Q: The target is bacterial small ribosomal subunit protein uS8: MSNDLIADCLTRIRNAQRAGHKSVHVRQTKMVARVLEVLKSEGYIESYEIVKERERGESPRINVVLKYYTAGEPVISQARRVSKSGRRFYVKGDKLPRIASGLGMTLVSTSQGVLSDREARKRKIGGEVLATIS

The starting minibinder is: PSPEEIAKELFSKVKFLFRNSAIDDEDAYEEMPMISAEIIRFLLKNGLKELAEDYLFFFRLVLYIFIDVAPDSERVKYAEELDKELEKEVENQ

Structure prediction before any mutation:
Amino acid sequence: MSNDLIADCLTRIRNAQRAGHKSVHVRQTKMVARVLEVLKSEGYIESYEIVKERERGESPRINVVLKYYTAGEPVISQARRVSKSGRRFYVKGDKLPRIASGLGMTLVSTSQGVLSDREARKRKIGGEVLATIS
Amino acid sequence: PSPEEIAKELFSKVKFLFRNSAIDDEDAYEEMPMISAEIIRFLLKNGLKELAEDYLFFFRLVLYIFIDVAPDSERVKYAEELDKELEKEVENQ
């Protein structure tokens, strides 16, 4: 269920960026919020905030403020799910290669939370490769 | 140029395809794994096992993404067989 919500989040962000929208709503979970925090800290989104007002029966949501370059080009051009319930992709901390930096960012779920590949490599900690953002 | 520099030059095409190709681009699916495998084998011939392992990680990253998009294609099946071959080649270094 949580992996579906990560994939759903990435799909909504990618579609909204391609459409040129200012923002997009995604469903709120702890894992999605952790993913969004990494996207914000690495400069892929402008910000995100919890949507406080909800209609009765409405699921919790996060509003994601999307980021564009000066020329209007989307900052996120690709967002791809990697690890999924039928086929998980794990990596050891000393096996996160530097060549991935030329391909954007890889999100890694670790014992210390969701980290970028850069931060996971710096800490020498491995985990599950959730997605790539470029 | 050093073997590392040669690998980076060959890999530049893979980086371009990864950033710019639509996921349903079957030529990109075929080309990225083939170039990556060529780089891995070249590095192994030059005794650079650790660097070859870095490129194998990327090969697998791409493979995992493309299986989700085109799970039954013959190109994915070929890339899965290539993964098995590369694993053995790296282990035998």
């Amino acid at each position: 269920m949580s992996n579906d919500l990560i994939a759903d989040c990435l799909t909504r962000i990618r579609n909204a960026q391609r459409a040129g929208h200012k923002s997009v709503h995604v469903r709120q979970t702890k894992m999605v919020a952790r993913v969004l925090e990494v996207l914000k800290s690495e400069g892929y989104i402008e910000s995100y905030e919890i949507v406080k007002e909800r209609e009765r029966g409405e699921s919790p949501r996060i509003n994601v403020v999307l980021k564009y370059y000066t020329a209007g080009e989307p900052v996120i051009s690709q967002a791809r799910r990697v690890s999924k319930s039928g086929r998980r992709f794990y990596v050891k901390g000393d096996k996160l290669p530097r060549i991935a930096s030329g391909l954007g960012m890889t999100l890694v779920s670790t014992s210390q939370g969701v980290l970028s590949d850069r931060e996971a490599r710096k800490r020498k900690i491995g985990g599950e490769v959730l997605a790539t953002i470029s | 140029p050093s073997p590392e520099e040669i690998a980076k030059e060959l890999f530049s095409k893979v980086k371009f395809l990864f950033r710019n190709s639509a996921i349903d681009d079957e030529d990109a699916y075929e080309e990225m794994p083939m170039i990556s495998a060529e780089i891995i084998r070249f590095l192994l011939k030059n005794g650079l096992k650790e660097l070859a392992e870095d490129y194998l990680f990327f090969f697998r990253l791409v493979l995992y993404i493309f299986i989700d998009v085109a799970p039954d294609s013959e190109r994915v099946k070929y890339a899965e067989e290539l993964d098995k071959e590369l694993e053995k080649e790296v282990e035998n270094q």

A: Every structure and outcome here is a computed prediction, with no experiment behind it.

Q: The first step is I67M, in the binder's third helix, where Ile67 rests against the target's Arg87. How does it affect the predicted favourability of binding?

A: It goes up, so this variant becomes the reference, the design that further mutations build on and are compared with. Met67 touches the same arginine, and its longer, flexible side chain may fit better along the arginine's nonpolar stem.

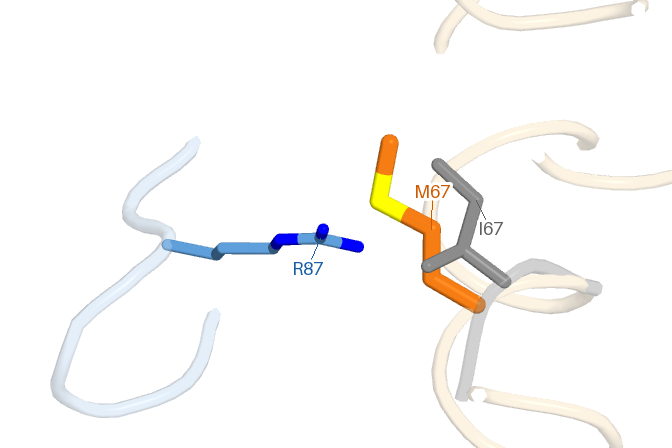
I67M beside target Arg87, with the old side chain gray, the new one orange and target residues blue. Each close-up shows one of several predicted models, with close polar atoms joined by dashes; the text follows the consensus of the predictions, so the two can differ.

Q: Binder Phe18, in the first helix, touches target Leu103 and Thr132, and its backbone hydrogen-bonds to Arg80. Does predicted binding rise after F18V?

A: No, it falls, and Phe18 stays. Val18 keeps only Leu103, and despite some new packing elsewhere, binder Ser21 and Tyr29 lose hydrogen bonds to target Gln78 and Arg80. Valine may be too short to hold this edge in place.

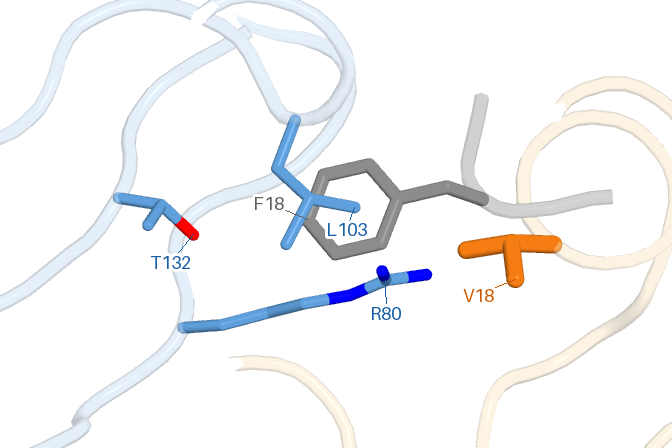
F18V with target Arg80, Leu103 and Thr132.

Q: I need a binder at least as good as the reference. F18M/Y55G replaces that same phenylalanine and third-helix Tyr55, which lies against target Ile99. Does it clear that bar?

A: Yes, it roughly matches it in the predictions, but is not adopted. The binder shifts: Gly55 has no steady contact, the Met18 backbone hydrogen-bonds to target Gln78, and binder Arg19 bonds to the target backbone at Pro74 and Val75. These gains may offset the losses.

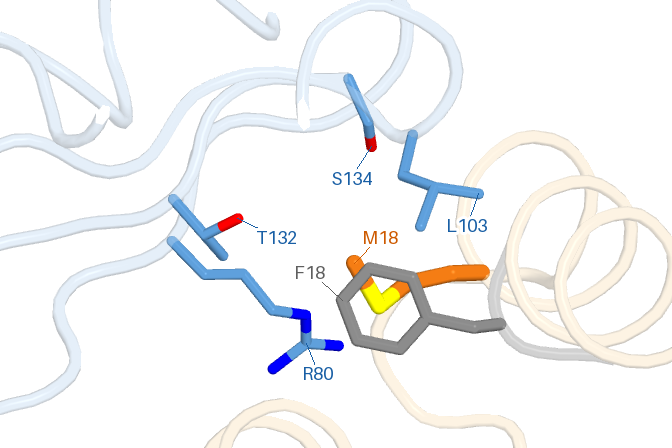
F18M with target Arg80, Leu103, Thr132 and Ser134.

Q: In the binder's third helix, Glu53 forms a salt bridge with target Lys95, and Ile65 meets target Arg80 and Val82. What does E53A/I65R do to the favourability of binding?

A: It drops sharply in the predictions, leaving no reliable binding arrangement, and the pair is discarded. Losing the salt bridge could hurt, as could placing a positive charge beside Arg80.

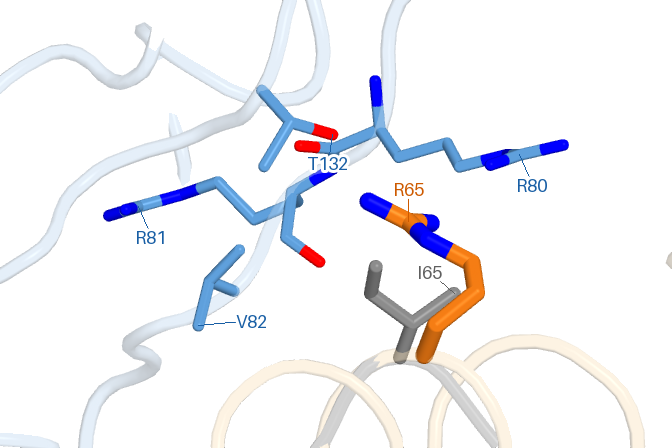
I65R laid onto the reference pose, near target Arg80, Arg81, Val82 and Thr132.

Q: On the same helix, Asp54 touches target Pro97, while Phe57 nestles among target Phe89, Val91, Leu96, Pro97 and Val129. Determine whether binding rises after D54W/F57L.

A: No, it is predicted to fall, so the reference stands. The binder's placement is uncertain. Leucine may underfill the hydrophobic patch, or tryptophan may crowd its rim.

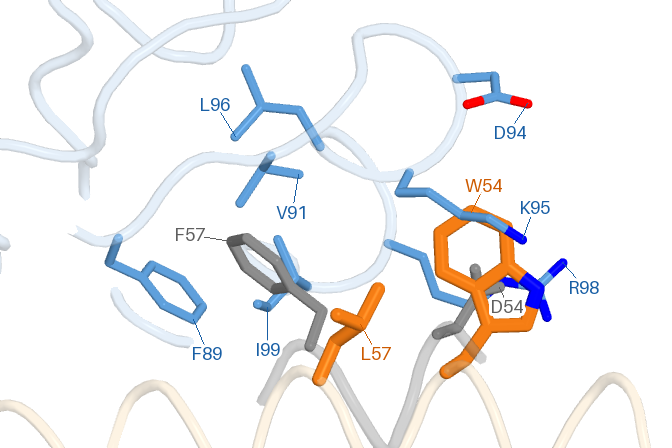
D54W/F57L with target residues including Phe89, Val91, Leu96 and Arg98.

Q: Further along, binder Arg60 leans on target Phe89, and binder Leu61 on target Val82, Phe89 and Thr132. Is R60Y/L61Y at least as good as the reference?

A: No, it is predicted to fall far short and is dropped. No trustworthy complex emerges, possibly because two added rings cannot fit around Phe89.

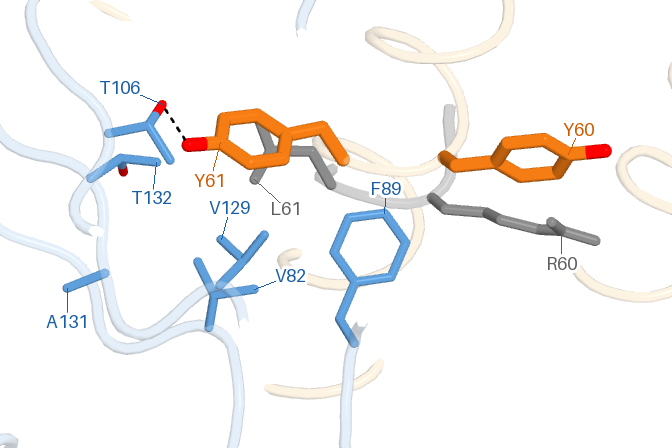
R60Y/L61Y with target residues including Val82, Phe89 and Thr132.

Q: Binder Asp68, late in the third helix, forms a salt bridge with target Lys84. How is the favourability of binding affected by D68N?

A: It is predicted to go up, giving a new reference. Asn68 gives up the salt bridge but still touches Lys84, and it hydrogen-bonds to the target backbone at Arg81 and Val82. Binder Tyr64 also gains contact with target Arg88. Unlike aspartate, asparagine can donate hydrogen bonds as well as accept them, which probably suits this exposed backbone.

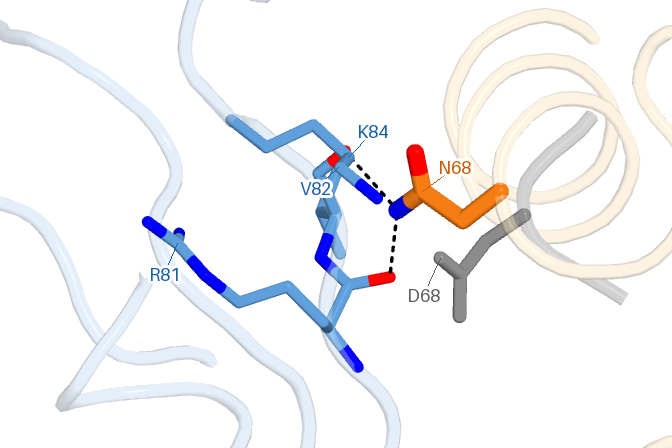
D68N with target Arg81, Val82 and Lys84.

Q: Binder Phe11, in the first helix, only grazes target Ile99 and Leu103, and binder Met67 lies along target Arg87. Does F11V/M67Q raise binding?

A: No, predicted binding falls steeply, with no dependable placement, and neither mutation is kept. Phe11 may support the binder's own fold, or polar glutamine may pack less well than methionine.

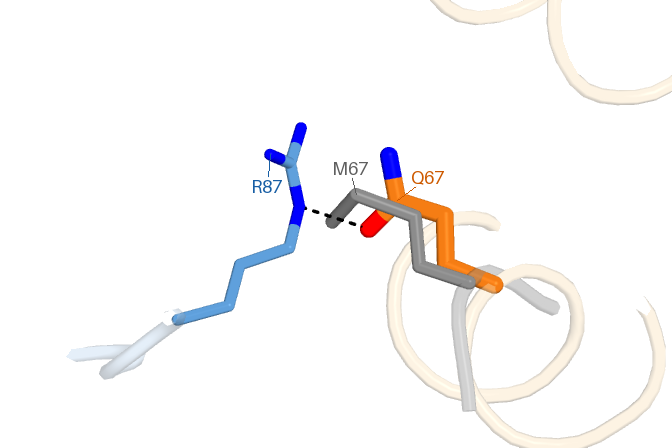
M67Q beside target Arg87.

Q: Binder Tyr55 contacts target Ile99, and binder Phe57 covers target Phe89, Val91, Leu96 and Pro97. Does Y55I/F57M hold level with the reference?

A: No, it falls short in the predictions and is set aside. Ile55 makes no lasting contact, and Met57 reaches only Phe89 and Val91. Thinner packing on the target loop from Leu96 to Ile99 is the likely cost.

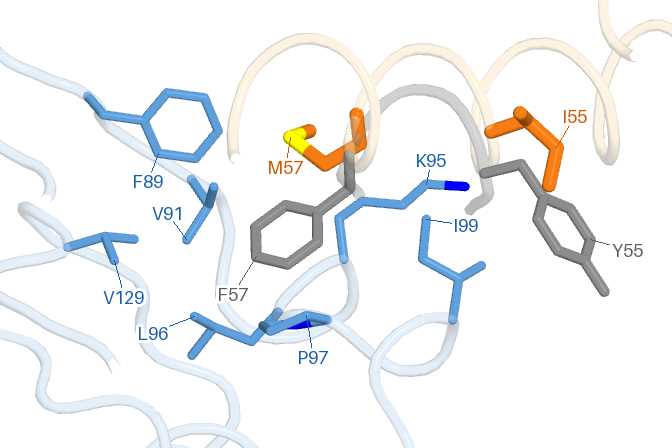
Y55I/F57M with target residues including Phe89, Val91, Leu96, Pro97 and Ile99.

Q: F11I/N68H changes the binder's lightly touching Phe11 and its Asn68, which bonds to the target backbone at Arg81 and Val82. How does the favourability of binding respond?

A: It is predicted to go far down, so both original residues remain. The complex is too uncertain to read, but histidine may miss asparagine's hydrogen bonds, or losing the Phe11 ring may disturb the binder.

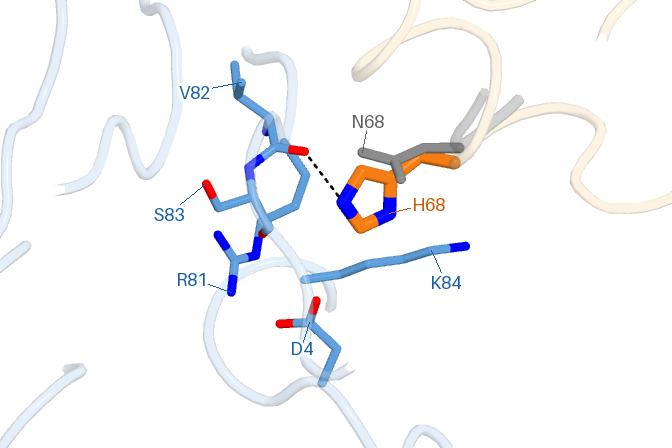
N68H with target Asp4, Arg81, Val82, Ser83 and Lys84.

Q: L61F/N68E alters that asparagine along with binder Leu61, which sits against target Val82, Phe89 and Thr132. Determine whether binding rises.

A: No, modelled binding falls heavily, without a credible pose, and the reference holds. Glutamate's side chain cannot donate hydrogen bonds to the backbone, and phenylalanine may be too bulky for leucine's place.

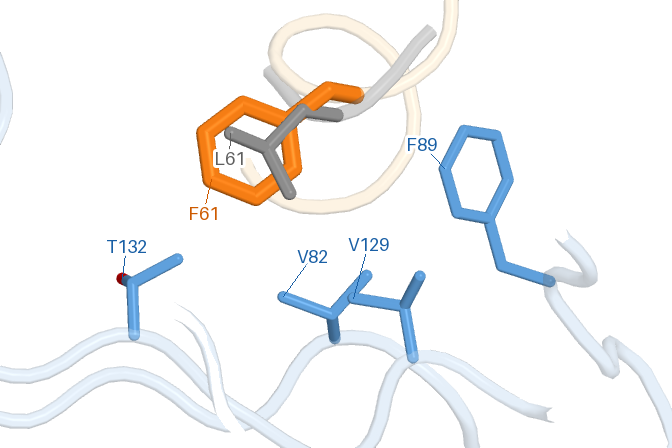
L61F with target Val82, Phe89, Val129 and Thr132.

Q: Tyr29, in the binder's second helix, hydrogen-bonds to target Arg80, while binder Met67 touches target Arg87. Does Y29F/M67I meet the standard of the reference?

A: Yes, it is predicted to be about equal, though it is not carried forward. Phe29 lacks the hydroxyl for that bond but rests against Arg80, and Ile67 keeps Arg87. The contacts do not explain why undoing I67M has no net cost here.

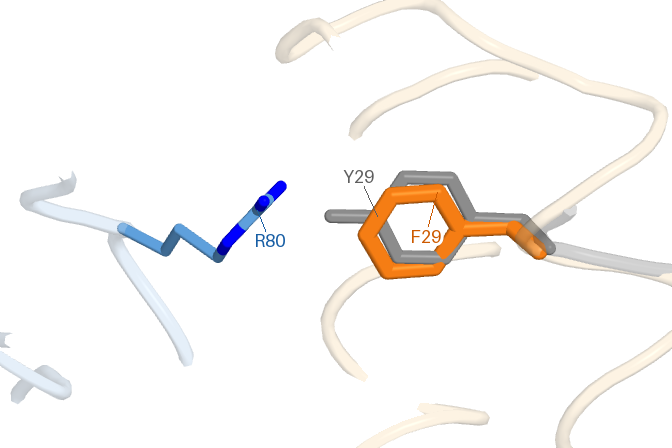
Y29F beside target Arg80.

Q: Binder Tyr64, in the third helix, spans target Val82, Arg87, Arg88 and Phe89. What happens to the favourability of binding with Y64L?

A: It plunges in the predictions, and the binder cannot be placed with confidence. Tyr64 stays. As a lone mutation, this points directly to the tyrosine, whose broad ring probably lies against the arginines and Phe89 in a way leucine cannot.

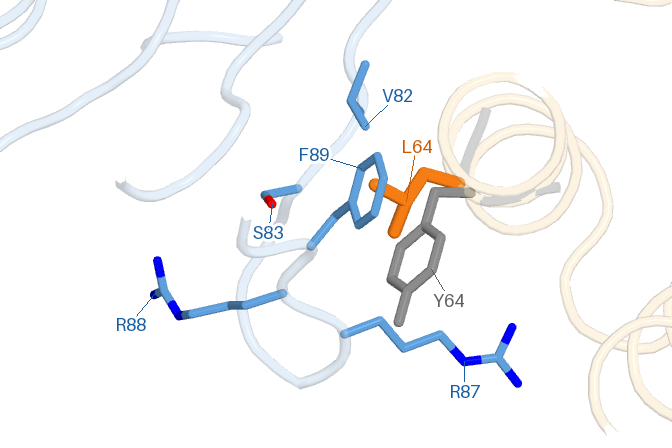
Y64L laid onto the reference pose, with target Val82, Ser83, Arg87, Arg88 and Phe89.

Q: F57W enlarges the binder ring that covers target Phe89, Val91, Leu96 and Pro97. Does predicted binding rise?

A: No, it stays about flat, and Phe57 is retained. Trp57 keeps the other partners while trading Leu96 for target Ala100. The patch seems to accept a larger aromatic without rewarding it.

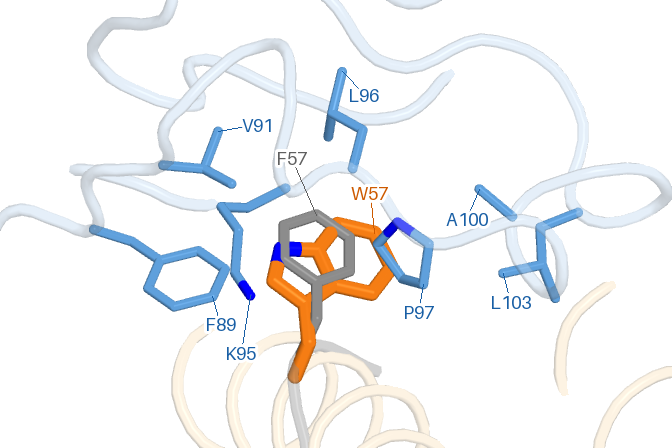
F57W with target residues including Phe89, Val91, Leu96, Pro97 and Ala100.

Q: In the present reference, binder Phe18 touches target Leu103 and bonds through its backbone to Arg80. Does F18V clear the bar now that Asn68 is in place?

A: No, it is again predicted to fall short and is left out. Val18 keeps Leu103 but loses the Arg80 bond, and although packing grows nearby, binder Tyr64 loses target Arg88. The side chain apparently helps position its own backbone for bonding.

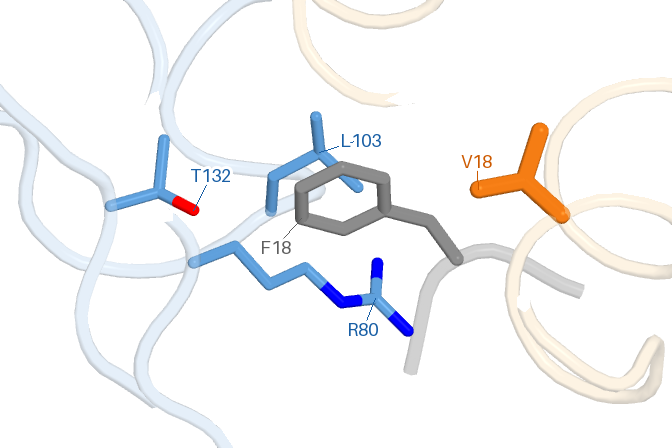
F18V near target Arg80, Leu103 and Thr132.

Q: Binder Phe57 and Leu61 together cover the hydrophobic surface around target Phe89. How does F57E/L61F affect the favourability of binding?

A: It is computed to go down greatly, with no convincing pose, and the pair is rejected. Burying glutamate against nonpolar residues is probably costly, and the ring at 61 may add crowding.

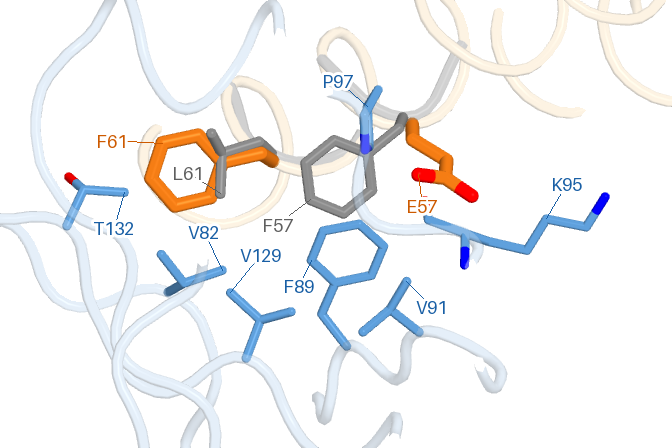
F57E/L61F laid onto the reference pose, with target residues including Val82, Phe89, Val91 and Pro97.

Q: Binder Glu53 now only brushes target Lys95, while binder Leu61 still meets target Val82, Phe89 and Thr132. Determine whether binding rises after E53D/L61E.

A: No, it is predicted to fall a long way, so the reference is unchanged. No reliable contacts can be read. A charge in leucine's largely nonpolar site is the likelier cause, although the two effects are not separated.

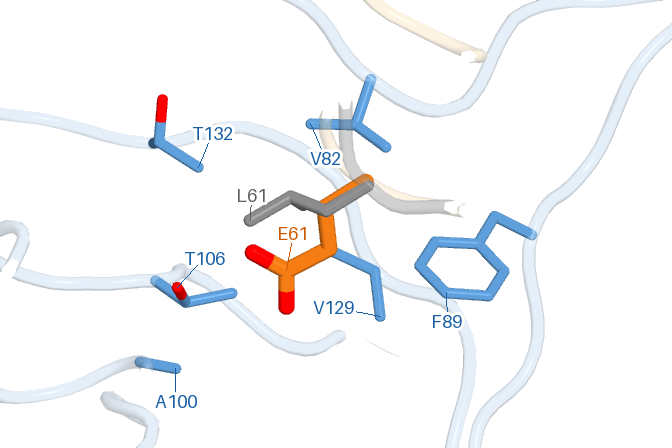
L61E laid onto the reference pose, with target residues including Val82, Phe89 and Thr132.

Q: Ile23, in a binder loop, scarcely reaches target Arg14, Ala79 and Arg80, and third-helix Phe58 lies on target Ile99 and Leu103. Is I23E/F58D at least as good as the reference?

A: Yes, it is predicted to surpass it, and takes its place. Glu23 forms salt bridges with target Arg14 and Arg18, while Asp58 hydrogen-bonds to target Ser101 and still touches Leu103. Binder Asp54 gains a bond to the backbone of target Arg98, though some contacts go, including binder Tyr55 with target Ile99. Acids with polar partners probably suit this basic target, but neither mutation can be credited alone.

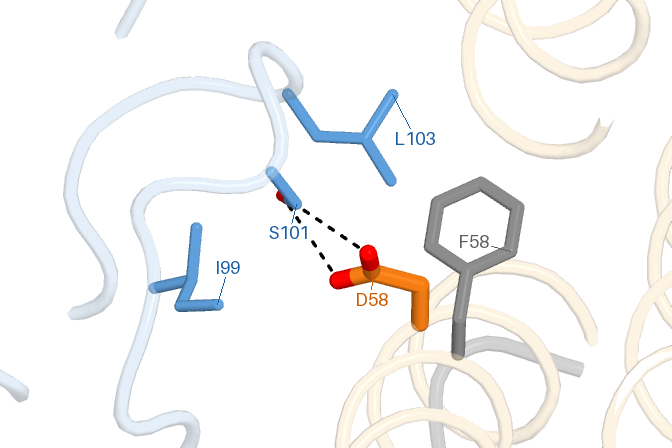
F58D with target Ile99, Ser101 and Leu103.

Q: Pro33, in the binder's second helix, has no consistent target contact, and binder Ile65 touches target Arg80 and Val82. How is the favourability of binding affected by P33L/I65M?

A: It goes up in the predictions, and both mutations are kept. Met65 retains those partners and adds target Thr132, while binder Asp54 gains a salt bridge with target Arg98. Leu33 still has no steady partner on the target. Methionine's reach may help, or removing proline may stabilize the helix.

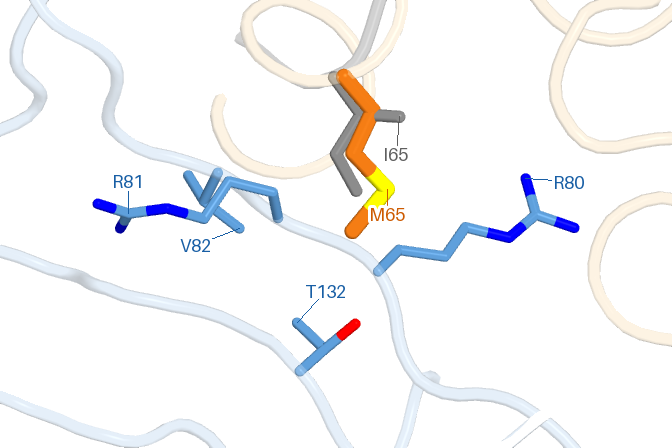
I65M with target Arg80, Arg81, Val82 and Thr132.

Q: Which design is best overall?

A: The one carrying I23E/P33L/F58D/I65M/M67 in place of Ile67/D68N, that is, I23E/P33L/F58D/I65M/I67M/D68N. It is predicted to bind far better than the start, with a confidently modelled interface: PSPEEIAKELFSKVKFLFRNSAEDDEDAYEEMLMISAEIIRFLLKNGLKELAEDYLFDFRLVLYMFMNVAPDSERVKYAEELDKELEKEVENQ

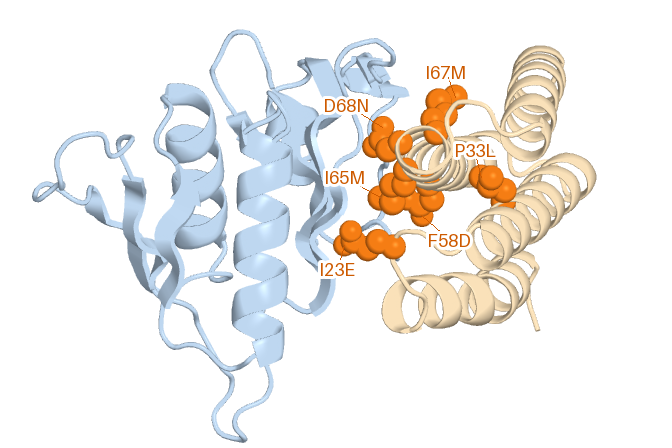
The final complex, with the target pale blue, the binder pale orange and side chains that differ from the start as orange spheres.

Q: What does this target want from a binder?

A: The predictions favor a helix with a hydrophobic face against the target's Val82, Phe89, Val91 and Thr132. On the binder, that means an aromatic at 57, where phenylalanine and tryptophan do about equally well, and tyrosine at 64. Leucine appears to suit 61, although every replacement there comes with a second mutation. Methionine is favored at 67, and at 65 when accompanied by Leu33. Phe18 supports the edge by target Arg80 and Leu103.

Around that core, they favor polar groups with specific partners: binder Asn68 for the target backbone at Arg81 and Val82, and the Glu23 and Asp58 pair for target Arg14 and Ser101. In the final model, binder Glu50, Glu53 and Asp54 also gather at target Arg98, and binder Glu80 pairs with target Arg87.

The clearest things to avoid in the binder are leucine at 64 and valine at 18. Paired mutations also argue, less directly, against charge or nonaromatic residues at 57, charge or rings at 61, arginine at 65, histidine or glutamate at 68, and shrinking Phe11.